An arginine stands at the centre of this binding site, on a target loop where the next three residues are a cysteine, an asparagine and an aspartate. It offers a binder a positive charge, a long side chain to lie against and a backbone to hydrogen bond with, all beside a negative charge. The target is a DUF3718 domain-containing protein from Pseudidiomarina, and the binder is a nanobody. Structures and outcomes alike are computed, not measured: a structure prediction model scores each interface, and comparing those scores gives each effect.

Target sequence: MLLLAAIGTLLPITPVSAQALSGTDELALVFCTYVRDNDSNRLRSKLRAERLRMRDIYSSVRCNDSSLIQFALRHKSYDIGRYIASSVEPEDIQASGDYEWARQHQLLDNPIGQVLRARLTQ

Starting nanobody, the first parent sequence: QVQLVESGGGLVQPGGSLRLSCAASGFTLSKYLMGWFRQDPGKEREFVAALFKKGDAAAYADSVKGRFTISRDNAKNTLYLQMNNPKPEDTAVYYCARMSEFSAYNPLRGVSYWGQGTQVTVSS

Backbone model:
């Protein structure tokens, strides 16, 4: 707790921690956290609890400007990344530029890259 | 020009219901991620609900889950928030939003356009 000794009748200090965000922050952060931690089981459970499907939200969700697949690749989260890459439409992978992004970053030689290649060569 | 105009706000009794509308113009509402946010006096805007572009997929803040329903009418290019069983804590200005993304680290930056807001007051 930061206590400031106010002299006289100076303006009150706004709470520093009062900006705890909720809603979009919490849900999107949970998805991104599970992807970072390679926790496919918790992601699946959270999607079920929220009555969401990965294929319906994938094109909209961002983790620090990365798609969920790109975020999984950066964090070497191969179990959850394979699940996501197998669960979404190839058109959404193409629209996000995930294959080309992974190719440019030399991140195709891994289990997620194998799924990306298989999904886009149909 | 993109425009979002909220309506339907007002005074409602606890346990009643109220439906907010957001008429969109300048774009096809069903092709975008849409949301409802609200703001208490002296606080930052907080997320209430989002309607994803695909299917009927919707996300809700925990505080409104099971009581509020987001929906759209594509023929009227209008977004709705059905507020059932409102509580005094739901008193706020409600904003319609067109969102660019559902972002983990900067959720308000993921809003491209805001409506002007409509006041909802739940009597105690």

Numbering runs sequentially along each chain. The arginine is target Arg62, followed by Cys63, Asn64 and Asp65. Beside this loop lies a greasy helical patch, Leu27, Ala28, Leu29 and Cys32, and further off an acidic area that includes Glu50, Asp56 and Asp92. In the starting model, the binder's CDR3 covers the loop and the patch. Binder Phe102 sits on Leu27, Ala28, Ser60 and Val61, while its backbone hydrogen bonds with Ser60 and Arg62. In CDR2, binder Phe52 rests on target Ile57 and Ser60, and binder Lys54 forms a salt bridge with target Asp92.

The first variant carries P107I, late in the binder's CDR3. It is predicted to bind better than the starting design and becomes the parent sequence. Pro107 touches only target Asp25; Ile107 also reaches Thr24, and its backbone hydrogen bonds to Asp25. A likely reason is that isoleucine, unlike proline, leaves its backbone nitrogen free to take part in such a bond.

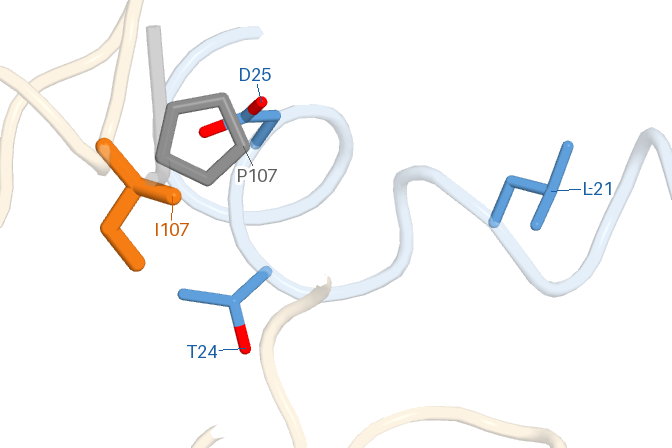
P107I beside target Leu21, Thr24 and Asp25, with the old side chain in gray, the new one in orange and the target's residues in blue. Only one of the repeated predictions is pictured each time, with dashes for its possible hydrogen bonds; the discussion ignores those that don't recur across predictions.

G55S, in CDR2, is disfavored by the calculation, and the parent sequence stays as it is. Gly55 makes no lasting contact with the target. Ser55 adds a hydrogen bond to target Asp56, but binder Lys54 loses its own contact with Asp56, and binder Ile107 leaves Thr24. Perhaps the added side chain disturbs its neighbour Lys54, costing more than the new bond returns.

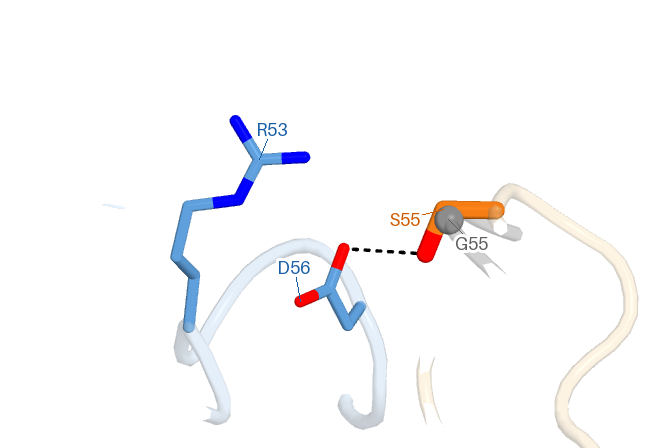
G55S near target Arg53 and Asp56.

With F102M, at the heart of CDR3, the predicted effect is neutral, so the parent is kept. Phe102 lies against target Thr24, Leu27, Ala28, Ser60 and Val61. Met102 keeps the backbone hydrogen bonds with Ser60 and Arg62 but shows none of those side-chain contacts. The contacts do not explain why so little changes, though methionine is at least also large and nonpolar.

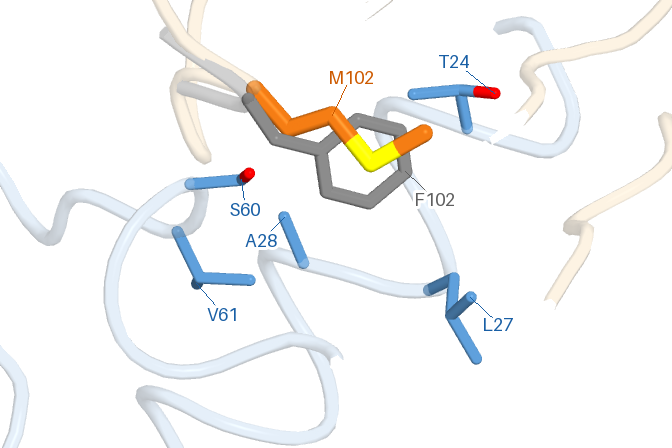
F102M over target Thr24, Leu27, Ala28, Ser60 and Val61.

E101S, one position earlier in CDR3, brings a predicted gain and is carried forward. Glu101 leans on target Arg62 but also brings its negative charge close to Asp65. Ser101 keeps the contact with Arg62 without the charge, so relief from repulsion is a reasonable inference. Elsewhere, binder Leu33 now meets target Ser60, while Ile107 loses Thr24.

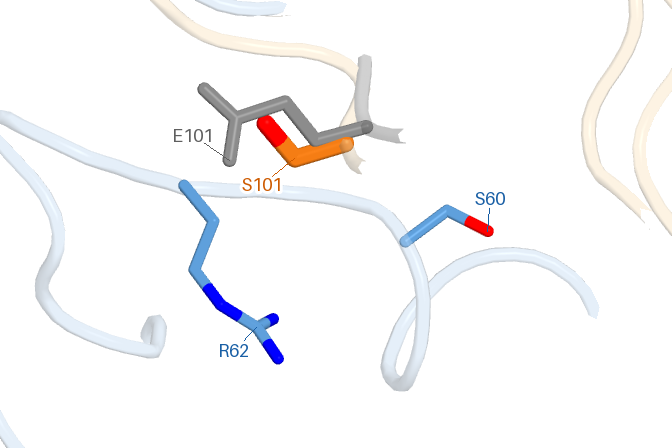
E101S near target Ser60 and Arg62.

The next variant tests F52H in CDR2. It is predicted to bind far worse, and the parent sequence is unchanged. Phe52 rests on target Ile57 and Ser60, whereas His52 is not placed with enough confidence for its contacts to be read. Histidine is aromatic too, but smaller and more polar, which probably suits the greasy side of Ile57 less well.

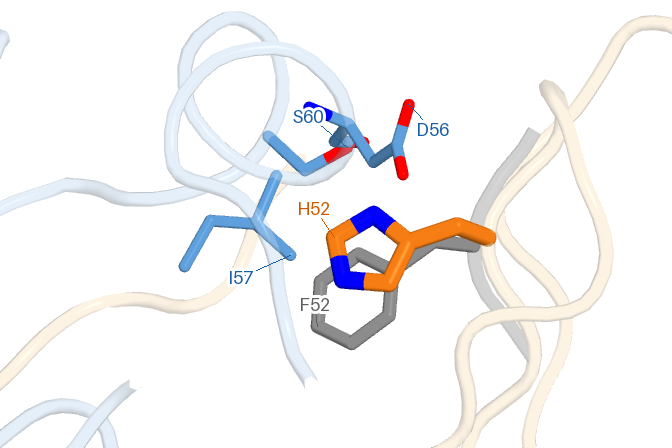
F52H laid onto the earlier design's pose, with target Asp56, Ile57 and Ser60.

Two mutations arrive together in F52I + S103D, one in CDR2 and one in CDR3. The pair is strongly disfavored by the calculation, and the parent remains. Ile52 leaves Ile57 and Ser60 and has only a faint contact with target Leu27. Asp103, replacing a serine that lightly grazes Ala28 and Arg62, now touches Arg62 and Asn64 and hydrogen bonds to the backbone of Asn64 and Asp65, yet sets its negative charge near that of Asp65. The whole binder shifts: Lys54 trades its salt bridge with Asp92 for one with Asp56, and binder Lys65 loses its salt bridge with Glu50. The loss cannot be divided between the two mutations.

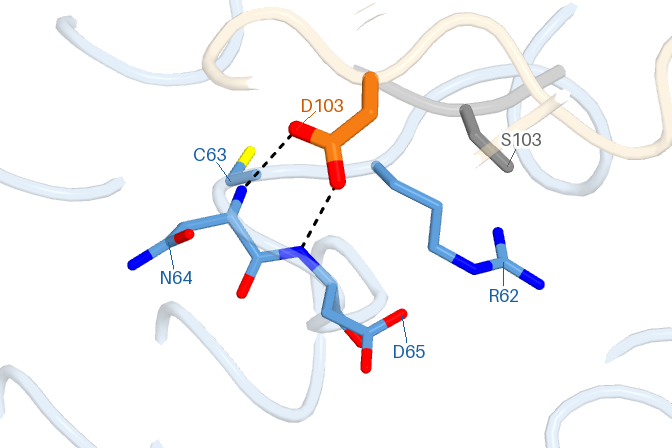
S103D, from the double variant, near target Arg62, Cys63, Asn64 and Asp65.

K54R, in CDR2, leaves predicted binding about where it was, so the parent stands. Lys54 touches target Asp56 and forms a salt bridge with Asp92, and Arg54 does both as well. Keeping the positive charge plausibly accounts for the even result, although Leu33 loses its contact with Ser60.

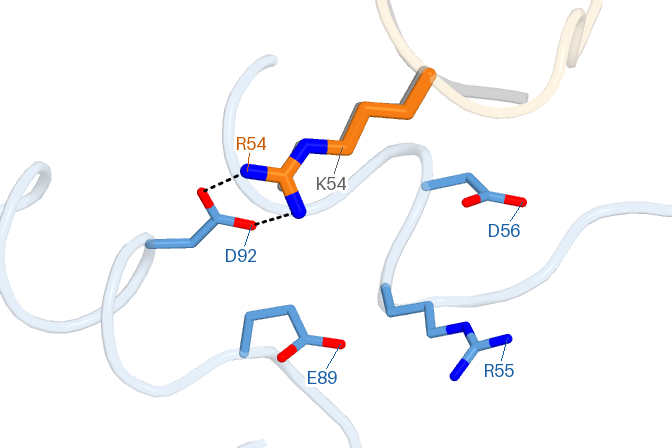
K54R among target Arg55, Asp56, Glu89 and Asp92.

L33F changes a CDR1 residue. The predicted loss is large, and the parent is retained. Both Leu33 and Phe33 touch target Ser60, and binder Ala57 even gains a contact with Asp56, but binder Phe102 no longer reaches Ser60. The bulkier ring may crowd Phe102 there, though these contacts alone hardly explain so large a drop.

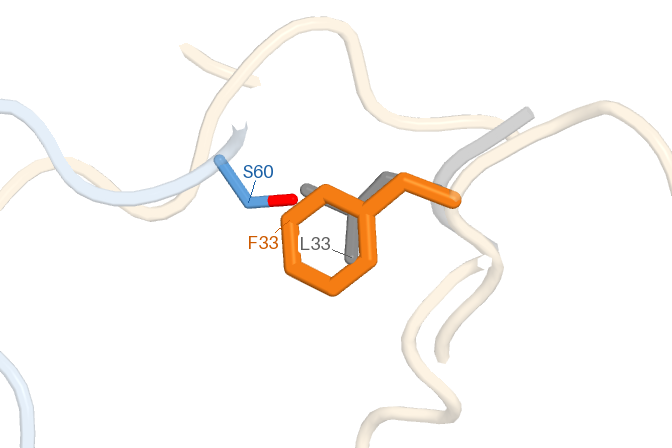
L33F at target Ser60.

At position 54 again, K54M is predicted to bind much more weakly than the parent sequence, which stays in place. The lysine's contact with target Asp56 and its salt bridge with Asp92 both vanish, and Met54 makes no lasting contact of its own. An uncharged side chain cannot replace that ion pair, and a new contact between binder Ala57 and Asp56 does not make up for it.

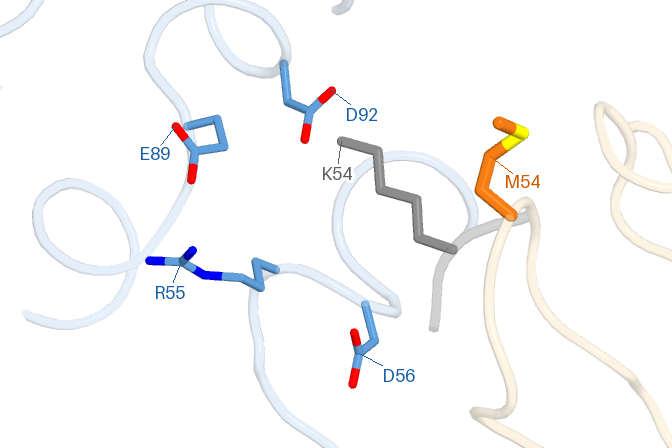
K54M among target Arg55, Asp56, Glu89 and Asp92.

K54I puts a shorter, branched side chain at the same place. Its predicted effect is strongly negative, and the parent is kept. Unlike methionine, Ile54 still touches target Asp56, but the salt bridge with Asp92 is gone here too. Binder Tyr105 also leaves Cys63. The missing charge again seems the likeliest cause.

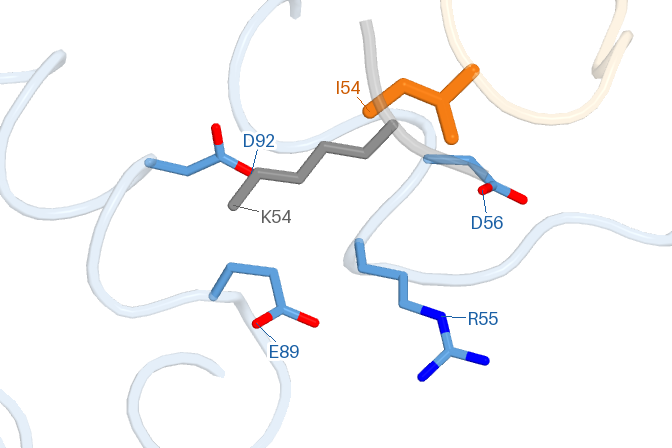
K54I among target Arg55, Asp56, Glu89 and Asp92.

A104D, in CDR3, is rated about level with the parent, which does not change. Ala104 sits on target Ala28, Leu29 and Cys32, with a backbone hydrogen bond to Arg62. Asp104 keeps all of this, touches Cys63 and adds a hydrogen bond to the backbone of Asn64. Against that, binder Tyr105 loses Leu29 and Cys63, so gains and losses may roughly cancel.

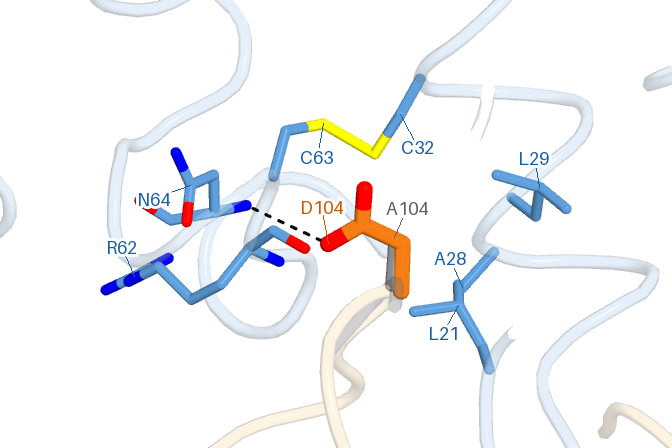
A104D near target Leu21, Ala28, Leu29, Cys32, Arg62, Cys63 and Asn64.

F102H returns to the centre of CDR3. The calculation disfavors it heavily, and the parent sequence holds. Phe102 covers target Leu27, Ala28, Ser60 and Val61 in this parent; the model does not place His102 confidently enough to say what it touches. A more polar ring is probably a poor match for this largely nonpolar surface.

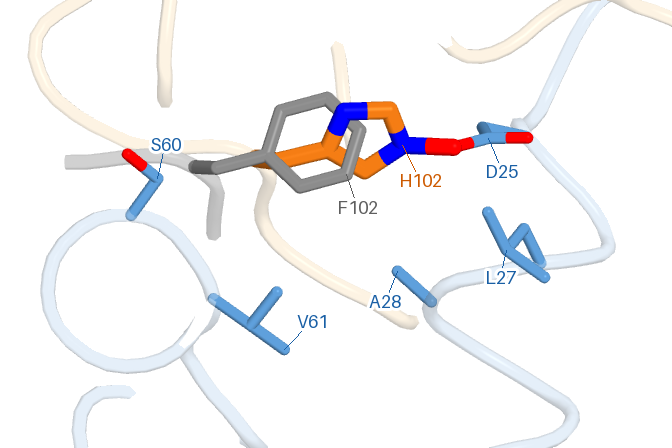
F102H near target Asp25, Leu27, Ala28, Ser60 and Val61.

K53P, in CDR2, is predicted to bind better, and it joins the parent sequence. The contacts do not show why. Lys53 only brushes target Ser59 and Ser60, Pro53 only brushes Ser60, and Leu33 loses Ser60. Proline restricts the backbone, so a steadier loop is possible, but that remains a guess.

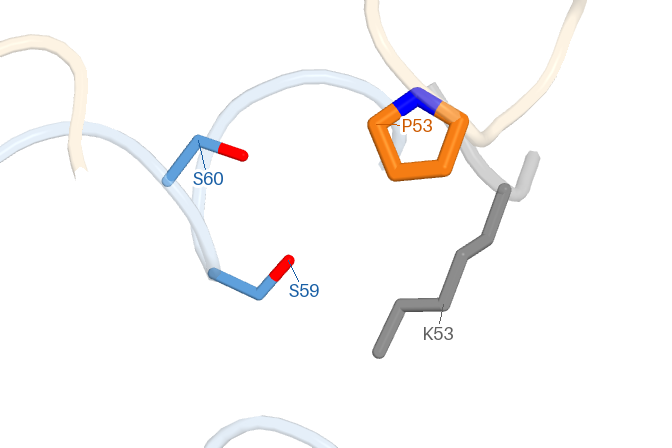
K53P near target Ser59 and Ser60.

A104G + I107P changes two CDR3 positions at once, and the pair comes out about even, leaving the parent as it was. Gly104 gives up the side-chain contacts with target Ala28, Leu29 and Cys32 but keeps the backbone hydrogen bond with Arg62. Pro107 touches Asp25, where Ile107 has no lasting contact in this parent. Binder Tyr105 gains Cys32 and Phe71, which may offset what Gly104 loses; neither mutation's own effect can be isolated.

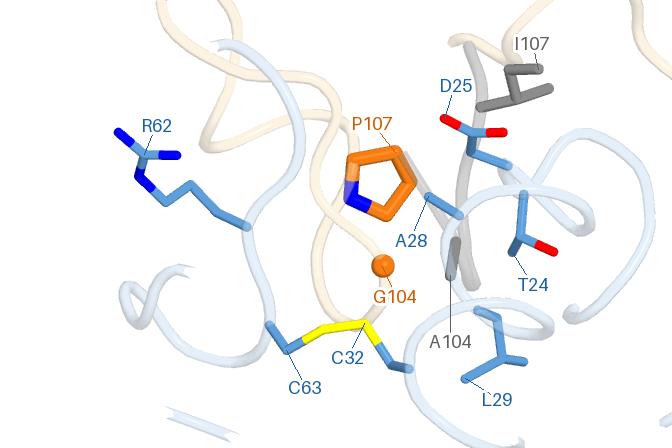
A104G + I107P near target Thr24, Asp25, Ala28, Leu29, Cys32, Arg62 and Cys63.

F102I is predicted to bind worse than the parent, which is kept. The backbone hydrogen bonds with target Ser60 and Arg62 survive, but Ile102 touches only Thr24, in place of the four residues beneath Phe102. Leu33 regains Ser60, and binder Lys65 moves away from the like charge of target Lys46, yet neither rescues the variant. Isoleucine is probably too small to cover the same surface.

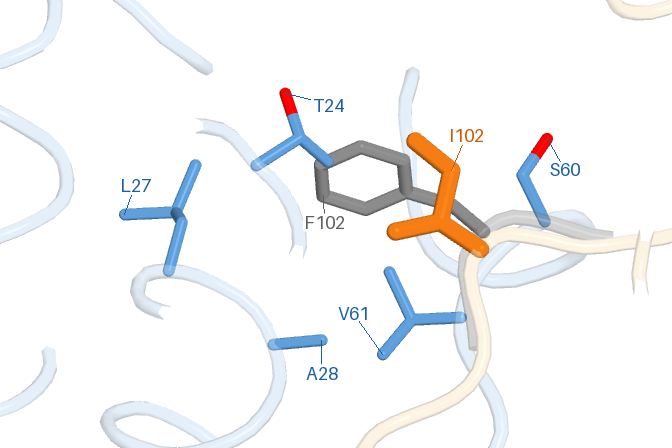
F102I over target Thr24, Leu27, Ala28, Ser60 and Val61.

S103R + A104S alters two neighbours in CDR3. The predicted effect is positive, and both mutations enter the parent sequence. Ser103 only grazes target Ala28 and Arg62; Arg103 lies against Arg62 and Asn64, hydrogen bonds to Asn64 and forms a salt bridge with Asp65. Ser104 keeps Ala28, Leu29 and the backbone bond with Arg62, loses Cys32, and adds a hydrogen bond to the backbone of Asn64. Leu33 also touches Ser60 again. Opposite charges at Arg103 and Asp65 offer a plausible reason, but the gain belongs to the pair.

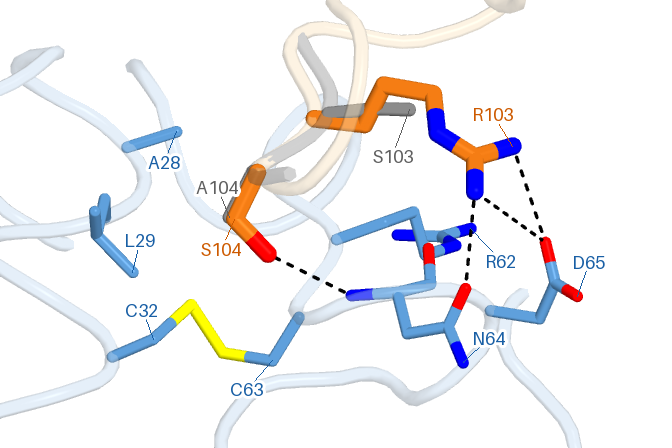
S103R + A104S near target Ala28, Leu29, Cys32, Arg62, Cys63, Asn64 and Asp65.

This last parent is the best design overall, predicted to bind far better than the starting one. It carries K53P, E101S, S103R, A104S and P107I.

Final nanobody: QVQLVESGGGLVQPGGSLRLSCAASGFTLSKYLMGWFRQDPGKEREFVAALFPKGDAAAYADSVKGRFTISRDNAKNTLYLQMNNPKPEDTAVYYCARMSSFRSYNILRGVSYWGQGTQVTVSS

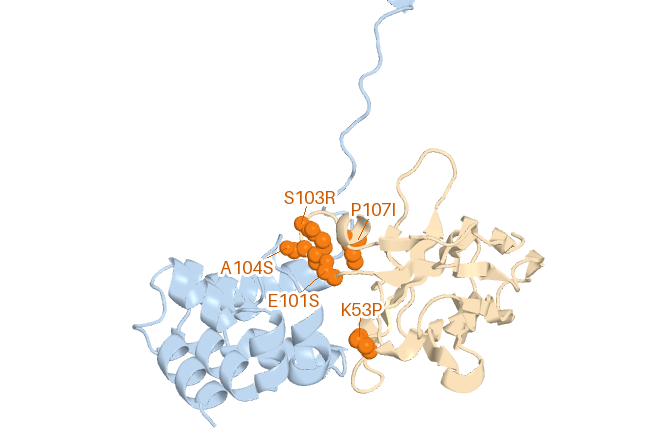
The whole final complex, target in pale blue and binder in pale orange, with the side chains that differ from the start as orange spheres.

The predictions favor a binder that matches this target's greasy patch and its acidic spots separately. At binder position 52 they favor phenylalanine against Ile57 and Ser60; histidine fails, and isoleucine fails in company with another mutation. At 102, over Leu27, Ala28 and Val61, a large nonpolar side chain is preferred: phenylalanine, perhaps methionine, but not isoleucine or histidine. Position 54 needs a positive charge for Asp92, from lysine or arginine, and nonpolar replacements cost dearly.

Around Arg62 and Asp65, the calculation favors losing the negative charge at 101. Arginine at 103 looks promising, though it is tested only alongside Ser104, and aspartate there appears only in a failed pair. Position 104 seems tolerant. Leucine at 33 and glycine at 55 are best left alone, while proline at 53 helps for reasons the contacts leave open. At 107, isoleucine helps at first, but its contacts fade in later parents and its return to proline, paired with A104G, changes little. The main things to avoid are acidic side chains near Asp65, loss of the charge facing Asp92, and polar or undersized replacements for the two phenylalanines.